The starting design is a 125-residue nanobody modelled against a short helix and the adjoining loop of HPr, a phosphocarrier protein from Streptosporangiales.

Target sequence: MAERKVTVESEVGLHARPAATFVQTATKAPMDVTVVKMGSGGTPVNAKSILSVLALDVRHGDTIIISAEGDGADSVLDQLAAIASAS

Starting nanobody: QVQLQESGGGLVQAGGSLRLSCTTSGFVFSLKLLSWFRQAPGEEREFVGAILRLEPLSDYADSVKGRFTISRDNAKNTFYLQMNSLKTEDTAVYYCAAAKTLLVDVTLPSKYDYWGQGTQVTVSS

Co-folded model of the target and the binder:
């Protein structure tokens, strides 16, 4: 299991185009990908679901943990981290 | 108070198409999430897909991706399930559902606030 802890730098948070790009990238991954907002107490959600990602309500300055397992997981997580941390 | 009413169910041959409608009434502006579920005899209610009421963003169960499409006509307070390339395993009672909030897990029936009574879809081989 690989993980990335990422601070979201977009002024809109993980909403709108950043959320769409994040989910589109996750959907292309061959393995399951999950995301959780730190401090929320919630269960990790399916990163391939745009509705679930929006429901997390990830805002500017929030930290998320993205997770994946298997071959290629590190590459997928690096791409997702770059999307989430872009300003 | 919101009420949901399905229509459009029936008998169709495998490979065929069918469109279901869900008409919403009452305080419909409170709704944020619109969804379809289905239940075959002896099975649990299964998520089919969901769409936001105000934006064209949707999720689908893997078993129906590419074959089913949810759309809505907010002027008529109605949303639809277009079912193409139907298979016999799609045979079920189809339910529409709605929630007043976004849901982190759209697949959990217990999280939805309002339900229709269901419409039967039967796919014959």

Numbering runs sequentially along each chain and follows no antibody scheme. From CDR2, Leu52 and Leu57 lie against target Leu51 and Ile50, respectively, while Asp59 hydrogen-bonds to the start of the helix. From CDR3, Leu102, Val104 and Val106 cover target Val45, Leu51, Leu54 and Ala55. All structures and binding effects here are computed and would need confirming by experiment. Each mutation is made in the reference, the best design so far.

## Trial 1: Asp105

The mutation p.Asp105Asn removes the charge from a CDR3 residue that only grazes target Ser52. It is predicted to be unfavorable for binding and is dropped. The variant has no reliable pose, and that marginal contact does not explain the loss.

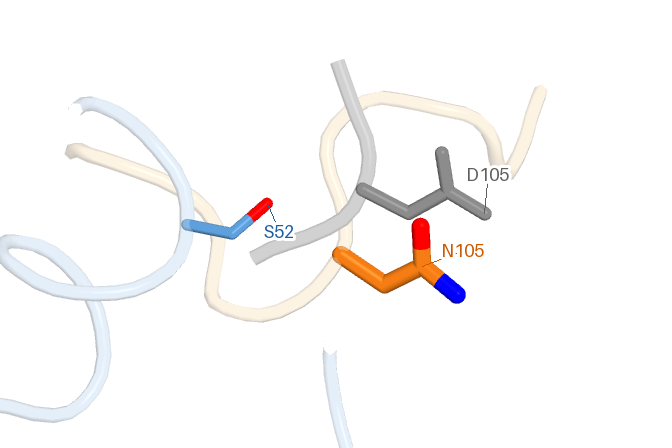
The p.Asp105Asn site beside target Ser52, with the old side chain gray, the new one orange and the target blue. These views use one predicted model apiece and draw its polar contacts as dashes; the text counts only contacts that most of the models share.

## Trial 2: Phe29

In CDR1, p.Phe29Ser removes an aromatic ring that has no lasting contact with HPr. In the modelled complex, the variant binds about as favorably as the reference, which stays. Serine makes no steady contact either, so the position probably contributes little.

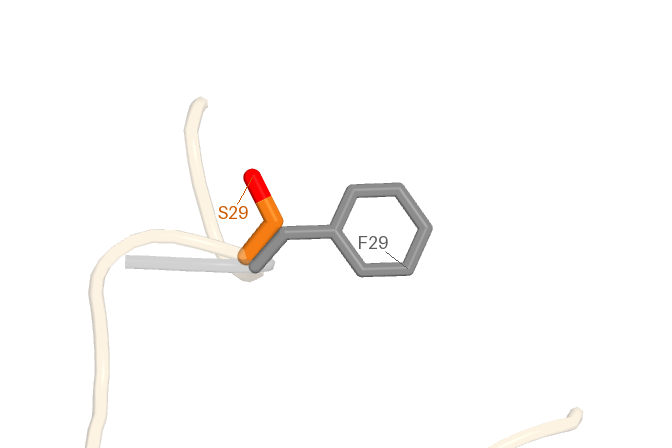
The p.Phe29Ser site, with no target residue near enough to draw.

## Trial 3: Leu103

The CDR3 mutation p.Leu103Pro replaces a leucine that brushes target Leu51, Ser52 and Ala55. Computed binding is on par with the reference, and leucine is retained. Proline skims only Ala55, suggesting that the other light contacts are dispensable.

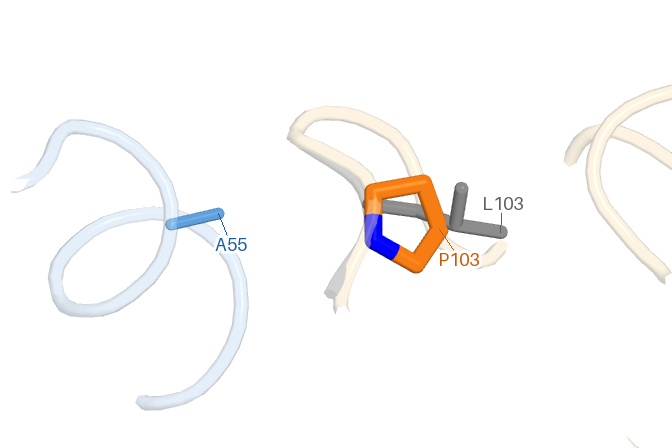
The p.Leu103Pro site with target Ala55.

## Trial 4: Asp59

With p.Asp59Ser, CDR2 loses an aspartate that rests against target Ser49 and Leu51 and hydrogen-bonds to Ser49 and the backbone of Ile50 and Leu51. Predicted binding strength is far lower than for the reference, so aspartate stays. No dependable pose emerges. Exposed backbone NH groups at the start of a helix suit a carboxylate, and a short, neutral serine is probably a poor substitute.

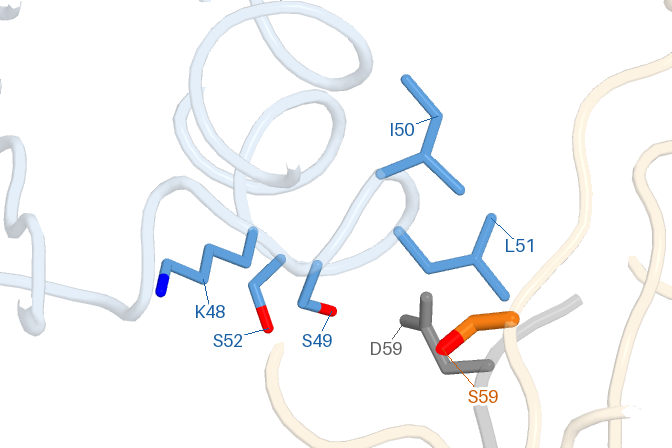
The p.Asp59Ser site with target Lys48 through Ser52.

## Trial 5: Leu52

In CDR2, p.Leu52Met changes a side chain that sits against target Leu51. The mutation is predicted to be neutral for binding and is not carried forward. Methionine meets the same leucine, presumably offering a comparable nonpolar surface.

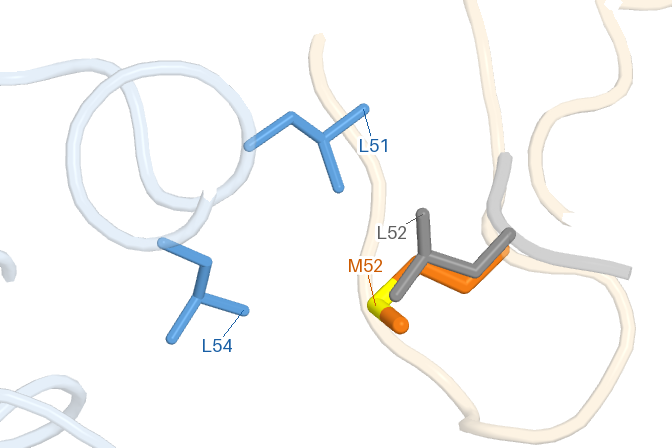
The p.Leu52Met site with target Leu51 and Leu54.

## Trial 6: Ser58

The mutation p.Ser58Gly strips the side chain from a CDR2 residue in glancing contact with target Ile50 and Leu51. In the model, this variant binds more favorably and becomes the reference. Glycine's own contacts remain light, but binder Leu33 now packs against target Leu51. The extra backbone freedom may let neighboring residues settle more comfortably.

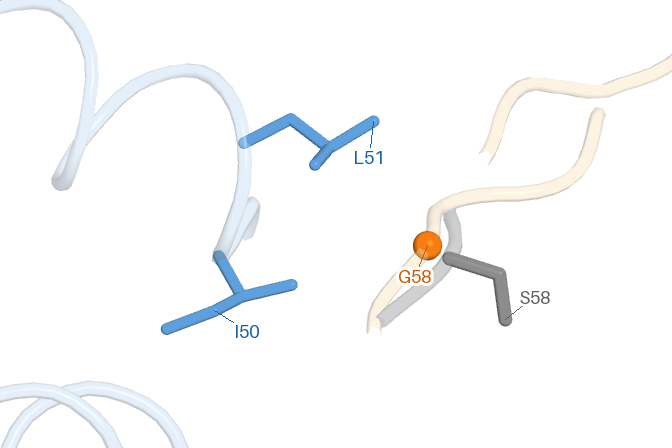
The p.Ser58Gly site with target Ile50 and Leu51.

## Trial 7: Val104

In CDR3, p.Val104Leu lengthens a residue that contacts target Val45 and Ala55 and hydrogen-bonds through its backbone to Ser52. Binding is computed to be stronger, making this the new reference. Leucine preserves those interactions and also reaches target Leu56, probably filling the hydrophobic patch more completely.

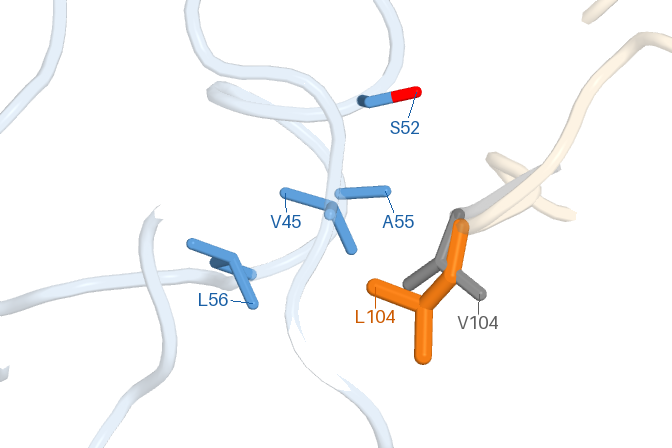
The p.Val104Leu site with target Val45, Ser52, Ala55 and Leu56.

## Trial 8: Asp59

The mutation p.Asp59Gly removes the carboxylate that bonds to target Ser49 and the backbone of Ile50 and Leu51. Expected binding strength falls far below that of the reference, which stands. The variant cannot be placed with confidence, plausibly because glycine has no side chain to anchor it to the helix end.

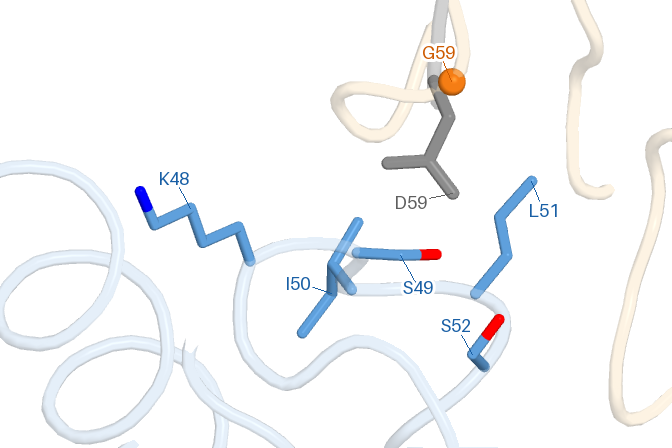
The p.Asp59Gly variant laid onto the reference pose, with target Lys48 through Ser52.

## Trial 9: Lys100

In CDR3, p.Lys100Thr replaces a lysine that has no persistent target contact. The change is computed to be neutral for binding and is left behind. Threonine does not engage HPr either, so the charge seems to matter little.

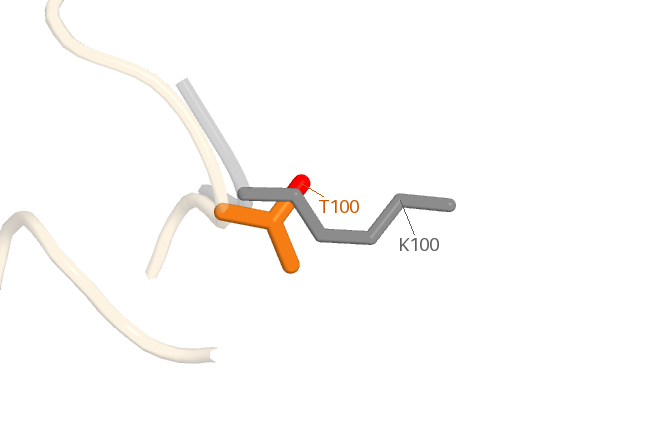
The p.Lys100Thr site, with no target residue within drawing range.

## Trial 10: Val106

The mutation p.Val106Pro puts a ring where a CDR3 valine leans on target Leu51. The modelled variant binds far more favorably and takes over as the reference. Proline packs against the same residue, so no new partner explains the gain. It may hold the loop in a suitable shape while preserving the nonpolar contact.

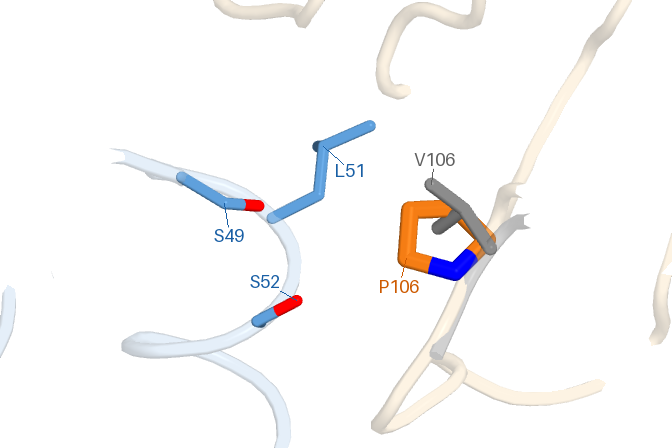
The p.Val106Pro site with target Ser49, Leu51 and Ser52.

## Trial 11: Leu33

In CDR1, p.Leu33Ile moves the branch point of a side chain now touching target Leu51. Predicted binding is comparable to that of the reference, so leucine remains. Isoleucine has no steady contact with HPr, which suggests that this interaction is a minor one.

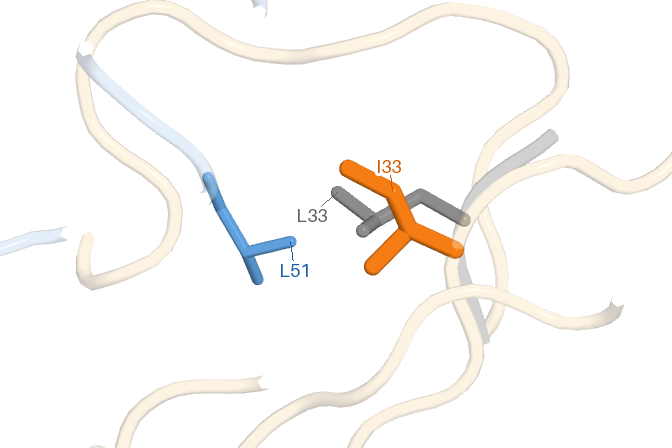
The p.Leu33Ile site with target Leu51.

## Trial 12: Leu103

With p.Leu103Trp, a large aromatic group replaces the leucine that skims target Leu51, Ser52 and Ala55. Computed binding strength is much lower than for the reference, and the variant is discarded. Tryptophan only grazes Ala55, although binder Leu102 gains contact with target Leu51. The contacts do not account for so large a loss, but the bulky ring may disturb the loop.

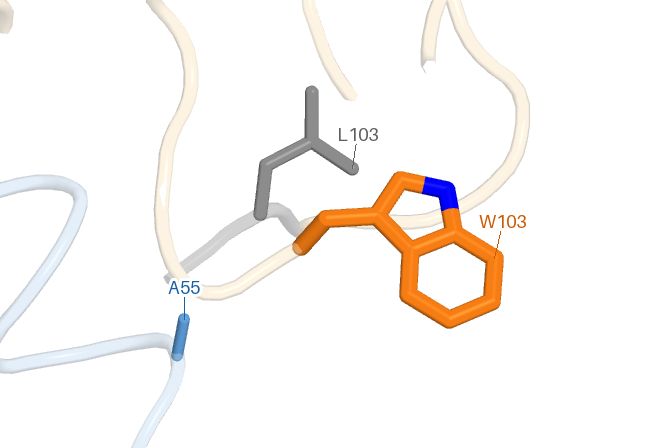
The p.Leu103Trp site with target Ala55.

## Trial 13: Leu104

The mutation p.Leu104Met puts an unbranched chain where leucine covers target Val45, Ala55 and Leu56. It is predicted to be unfavorable for binding, so leucine is kept. Methionine retains Val45, Leu56 and the backbone hydrogen bond to target Ser52, but loses Ala55. Its slimmer, more flexible chain probably fits the patch less snugly.

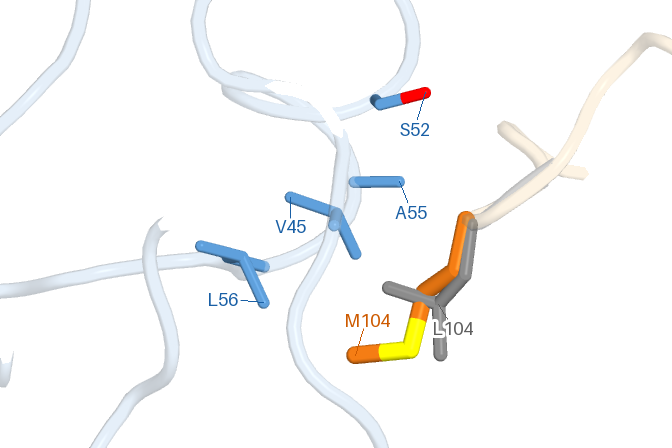
The p.Leu104Met site with target Val45, Ser52, Ala55 and Leu56.

## Trial 14: Leu104

With p.Leu104Ile, an isomer replaces that same leucine over target Val45, Ala55 and Leu56. In the computed complex, the variant binds less favorably than the reference and is set aside. All those contacts survive, as does the backbone bond to target Ser52, so the cause is subtler. Isoleucine, like the original valine, branches next to the backbone, which may suit this site less well.

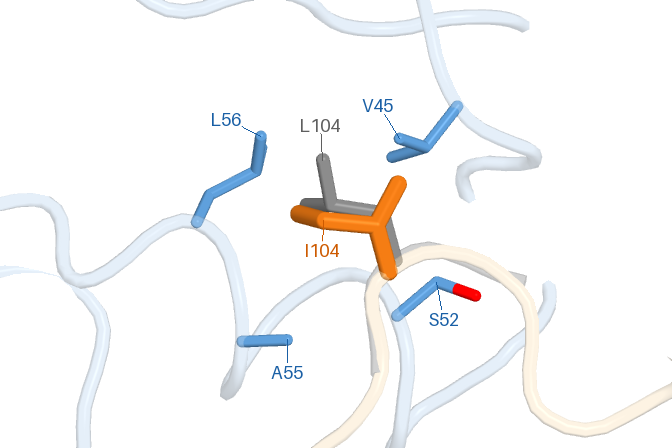
The p.Leu104Ile site with target Val45, Ser52, Ala55 and Leu56.

## Trial 15: Pro106

The mutation p.Pro106Gly exchanges the ring resting on target Leu51 for the most flexible residue. Modelled binding is far weaker than that of the reference, and proline stays.

Glycine scarcely reaches Leu51, and the pose shifts. Binder Leu52 moves from target Leu51 to Ile50, while binder Leu102 and Leu104 lose target Ala55 and Val45, respectively. Binder Phe47 now meets target Leu51, and binder Glu55 forms a salt bridge with target Arg17, but these evidently do not compensate. Both proline's rigidity and its packing probably help seat the nanobody.

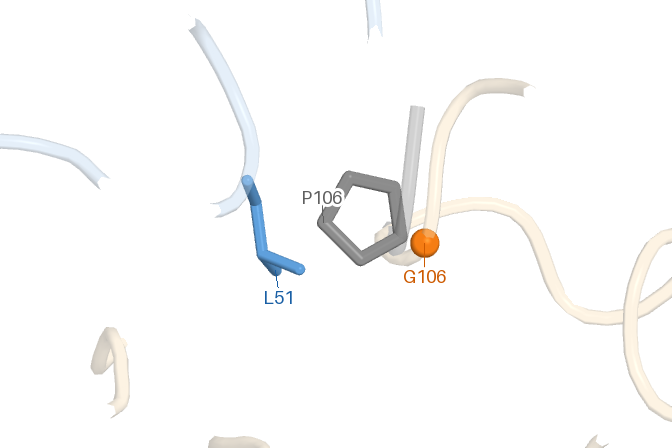
The p.Pro106Gly site with target Leu51, the old binder laid onto the new pose.

## Trial 16: Leu103

In CDR3, p.Leu103Val shortens the side chain lying lightly against target Leu51, Ser52 and Ala55. Predicted binding strength is lower than for the reference, which is unchanged. Valine keeps the same faint contacts. Since proline is tolerated here and tryptophan is not, the position may act more through loop shape than direct packing.

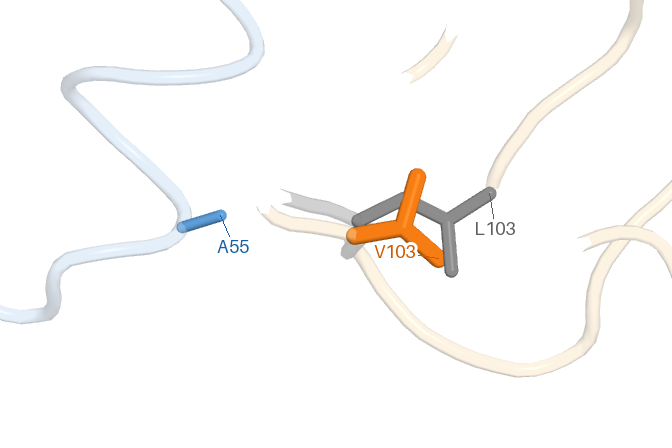
The p.Leu103Val site with target Ala55.

## Trial 17: Asp59

The mutation p.Asp59Tyr substitutes a phenol for the carboxylate bonded to target Ser49 and the Ile50 and Leu51 backbone. It is computed to be strongly unfavorable for binding and is not kept. Again there is no trustworthy pose. With small and large replacements both faring badly, the site likely depends on aspartate's charge and geometry.

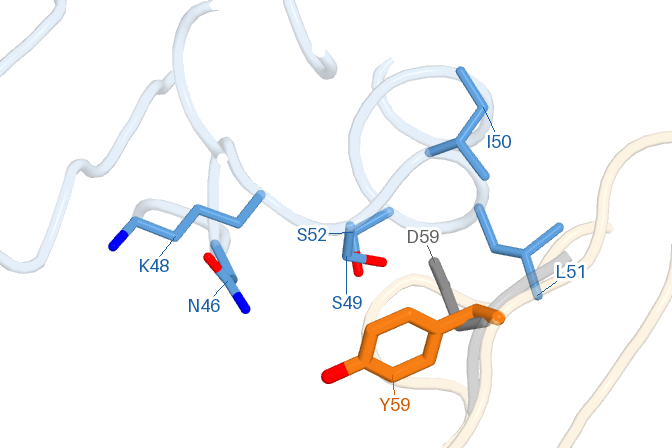
The p.Asp59Tyr variant laid onto the reference pose, with target Asn46 and Lys48 through Ser52.

## Trial 18: Pro106

With p.Pro106Asp, a charged residue replaces the proline against target Leu51. The variant is modelled to bind far less favorably than the reference and is dropped. Aspartate merely brushes target Leu51 and Ser52, and binder Leu33 loses its contact with Leu51. A carboxylate is probably a poor neighbor for that leucine, and the ring's restraint is gone too.

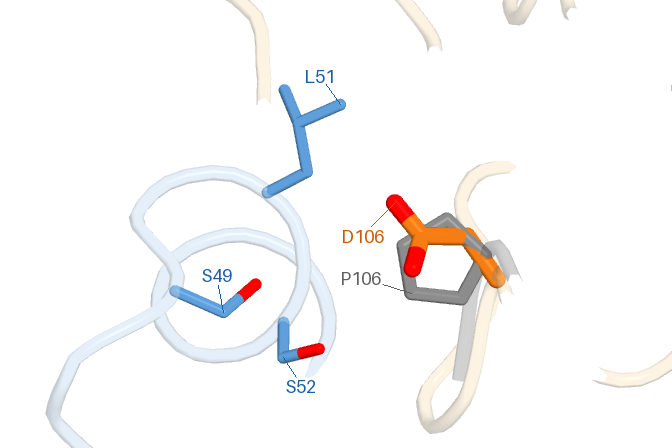
The p.Pro106Asp site with target Ser49, Leu51 and Ser52.

## Trial 19: Leu52

In CDR2, p.Leu52Asn swaps the leucine touching target Leu51 for an amide of similar size. Binding is predicted to be much weaker, so the reference holds. The pose is too uncertain to read contacts from, but the tolerance of methionine suggests that this position needs a nonpolar side chain.

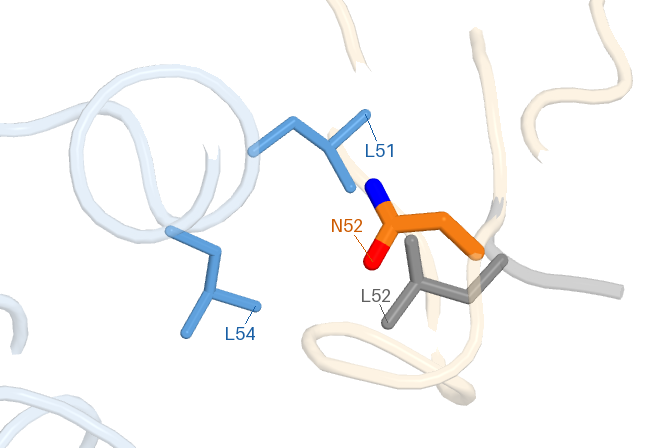
The p.Leu52Asn variant laid onto the reference pose, with target Leu51 and Leu54.

## The resulting design and what HPr asks of a binder

The best design in the series is p.Ser58Gly + p.Val104Leu + p.Val106Pro. It has a confidently modelled interface and is predicted to bind far better than the start.

Final nanobody: QVQLQESGGGLVQAGGSLRLSCTTSGFVFSLKLLSWFRQAPGEEREFVGAILRLEPLGDYADSVKGRFTISRDNAKNTFYLQMNSLKTEDTAVYYCAAAKTLLLDPTLPSKYDYWGQGTQVTVSS

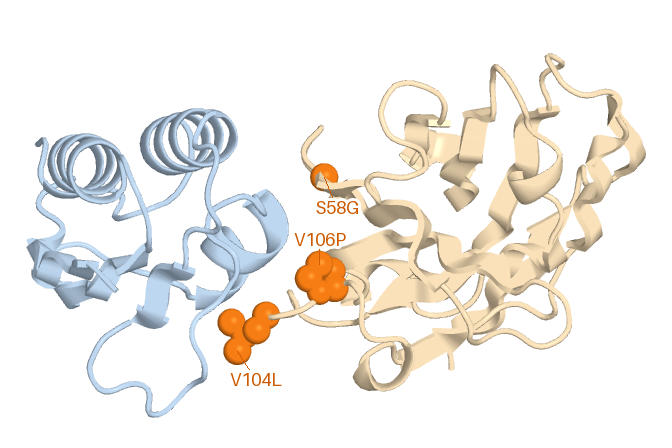
The whole final complex, with HPr pale blue, the nanobody pale orange and the side chains changed by p.Ser58Gly + p.Val104Leu + p.Val106Pro as orange spheres.

The predictions favor a polar anchor beside closely fitted hydrophobic packing. Binder Asp59 supplies the anchor, at target Ser49 and the backbone of Ile50 and Leu51. Around target Leu51, the preferred binder residues are leucine or methionine at 52 and proline at 106, with Leu33 apparently secondary. Leucine at 104 best covers target Val45, Ala55 and Leu56 while its backbone bonds to Ser52, and glycine at 58 seems to help indirectly. Binder Leu57, on target Ile50, and binder Leu102, on target Leu54 and Ala55, complete the interface, though neither is varied here.

The changes at binder positions 29 and 100 make little computed difference. The predictions argue against replacing Asp59, putting a polar side chain at 52 or 106, or loosening 106 to glycine, and they rank valine, isoleucine and methionine below leucine at 104. They also disfavor tryptophan or valine at 103 and asparagine at 105, so even CDR3 residues that hardly meet HPr need care.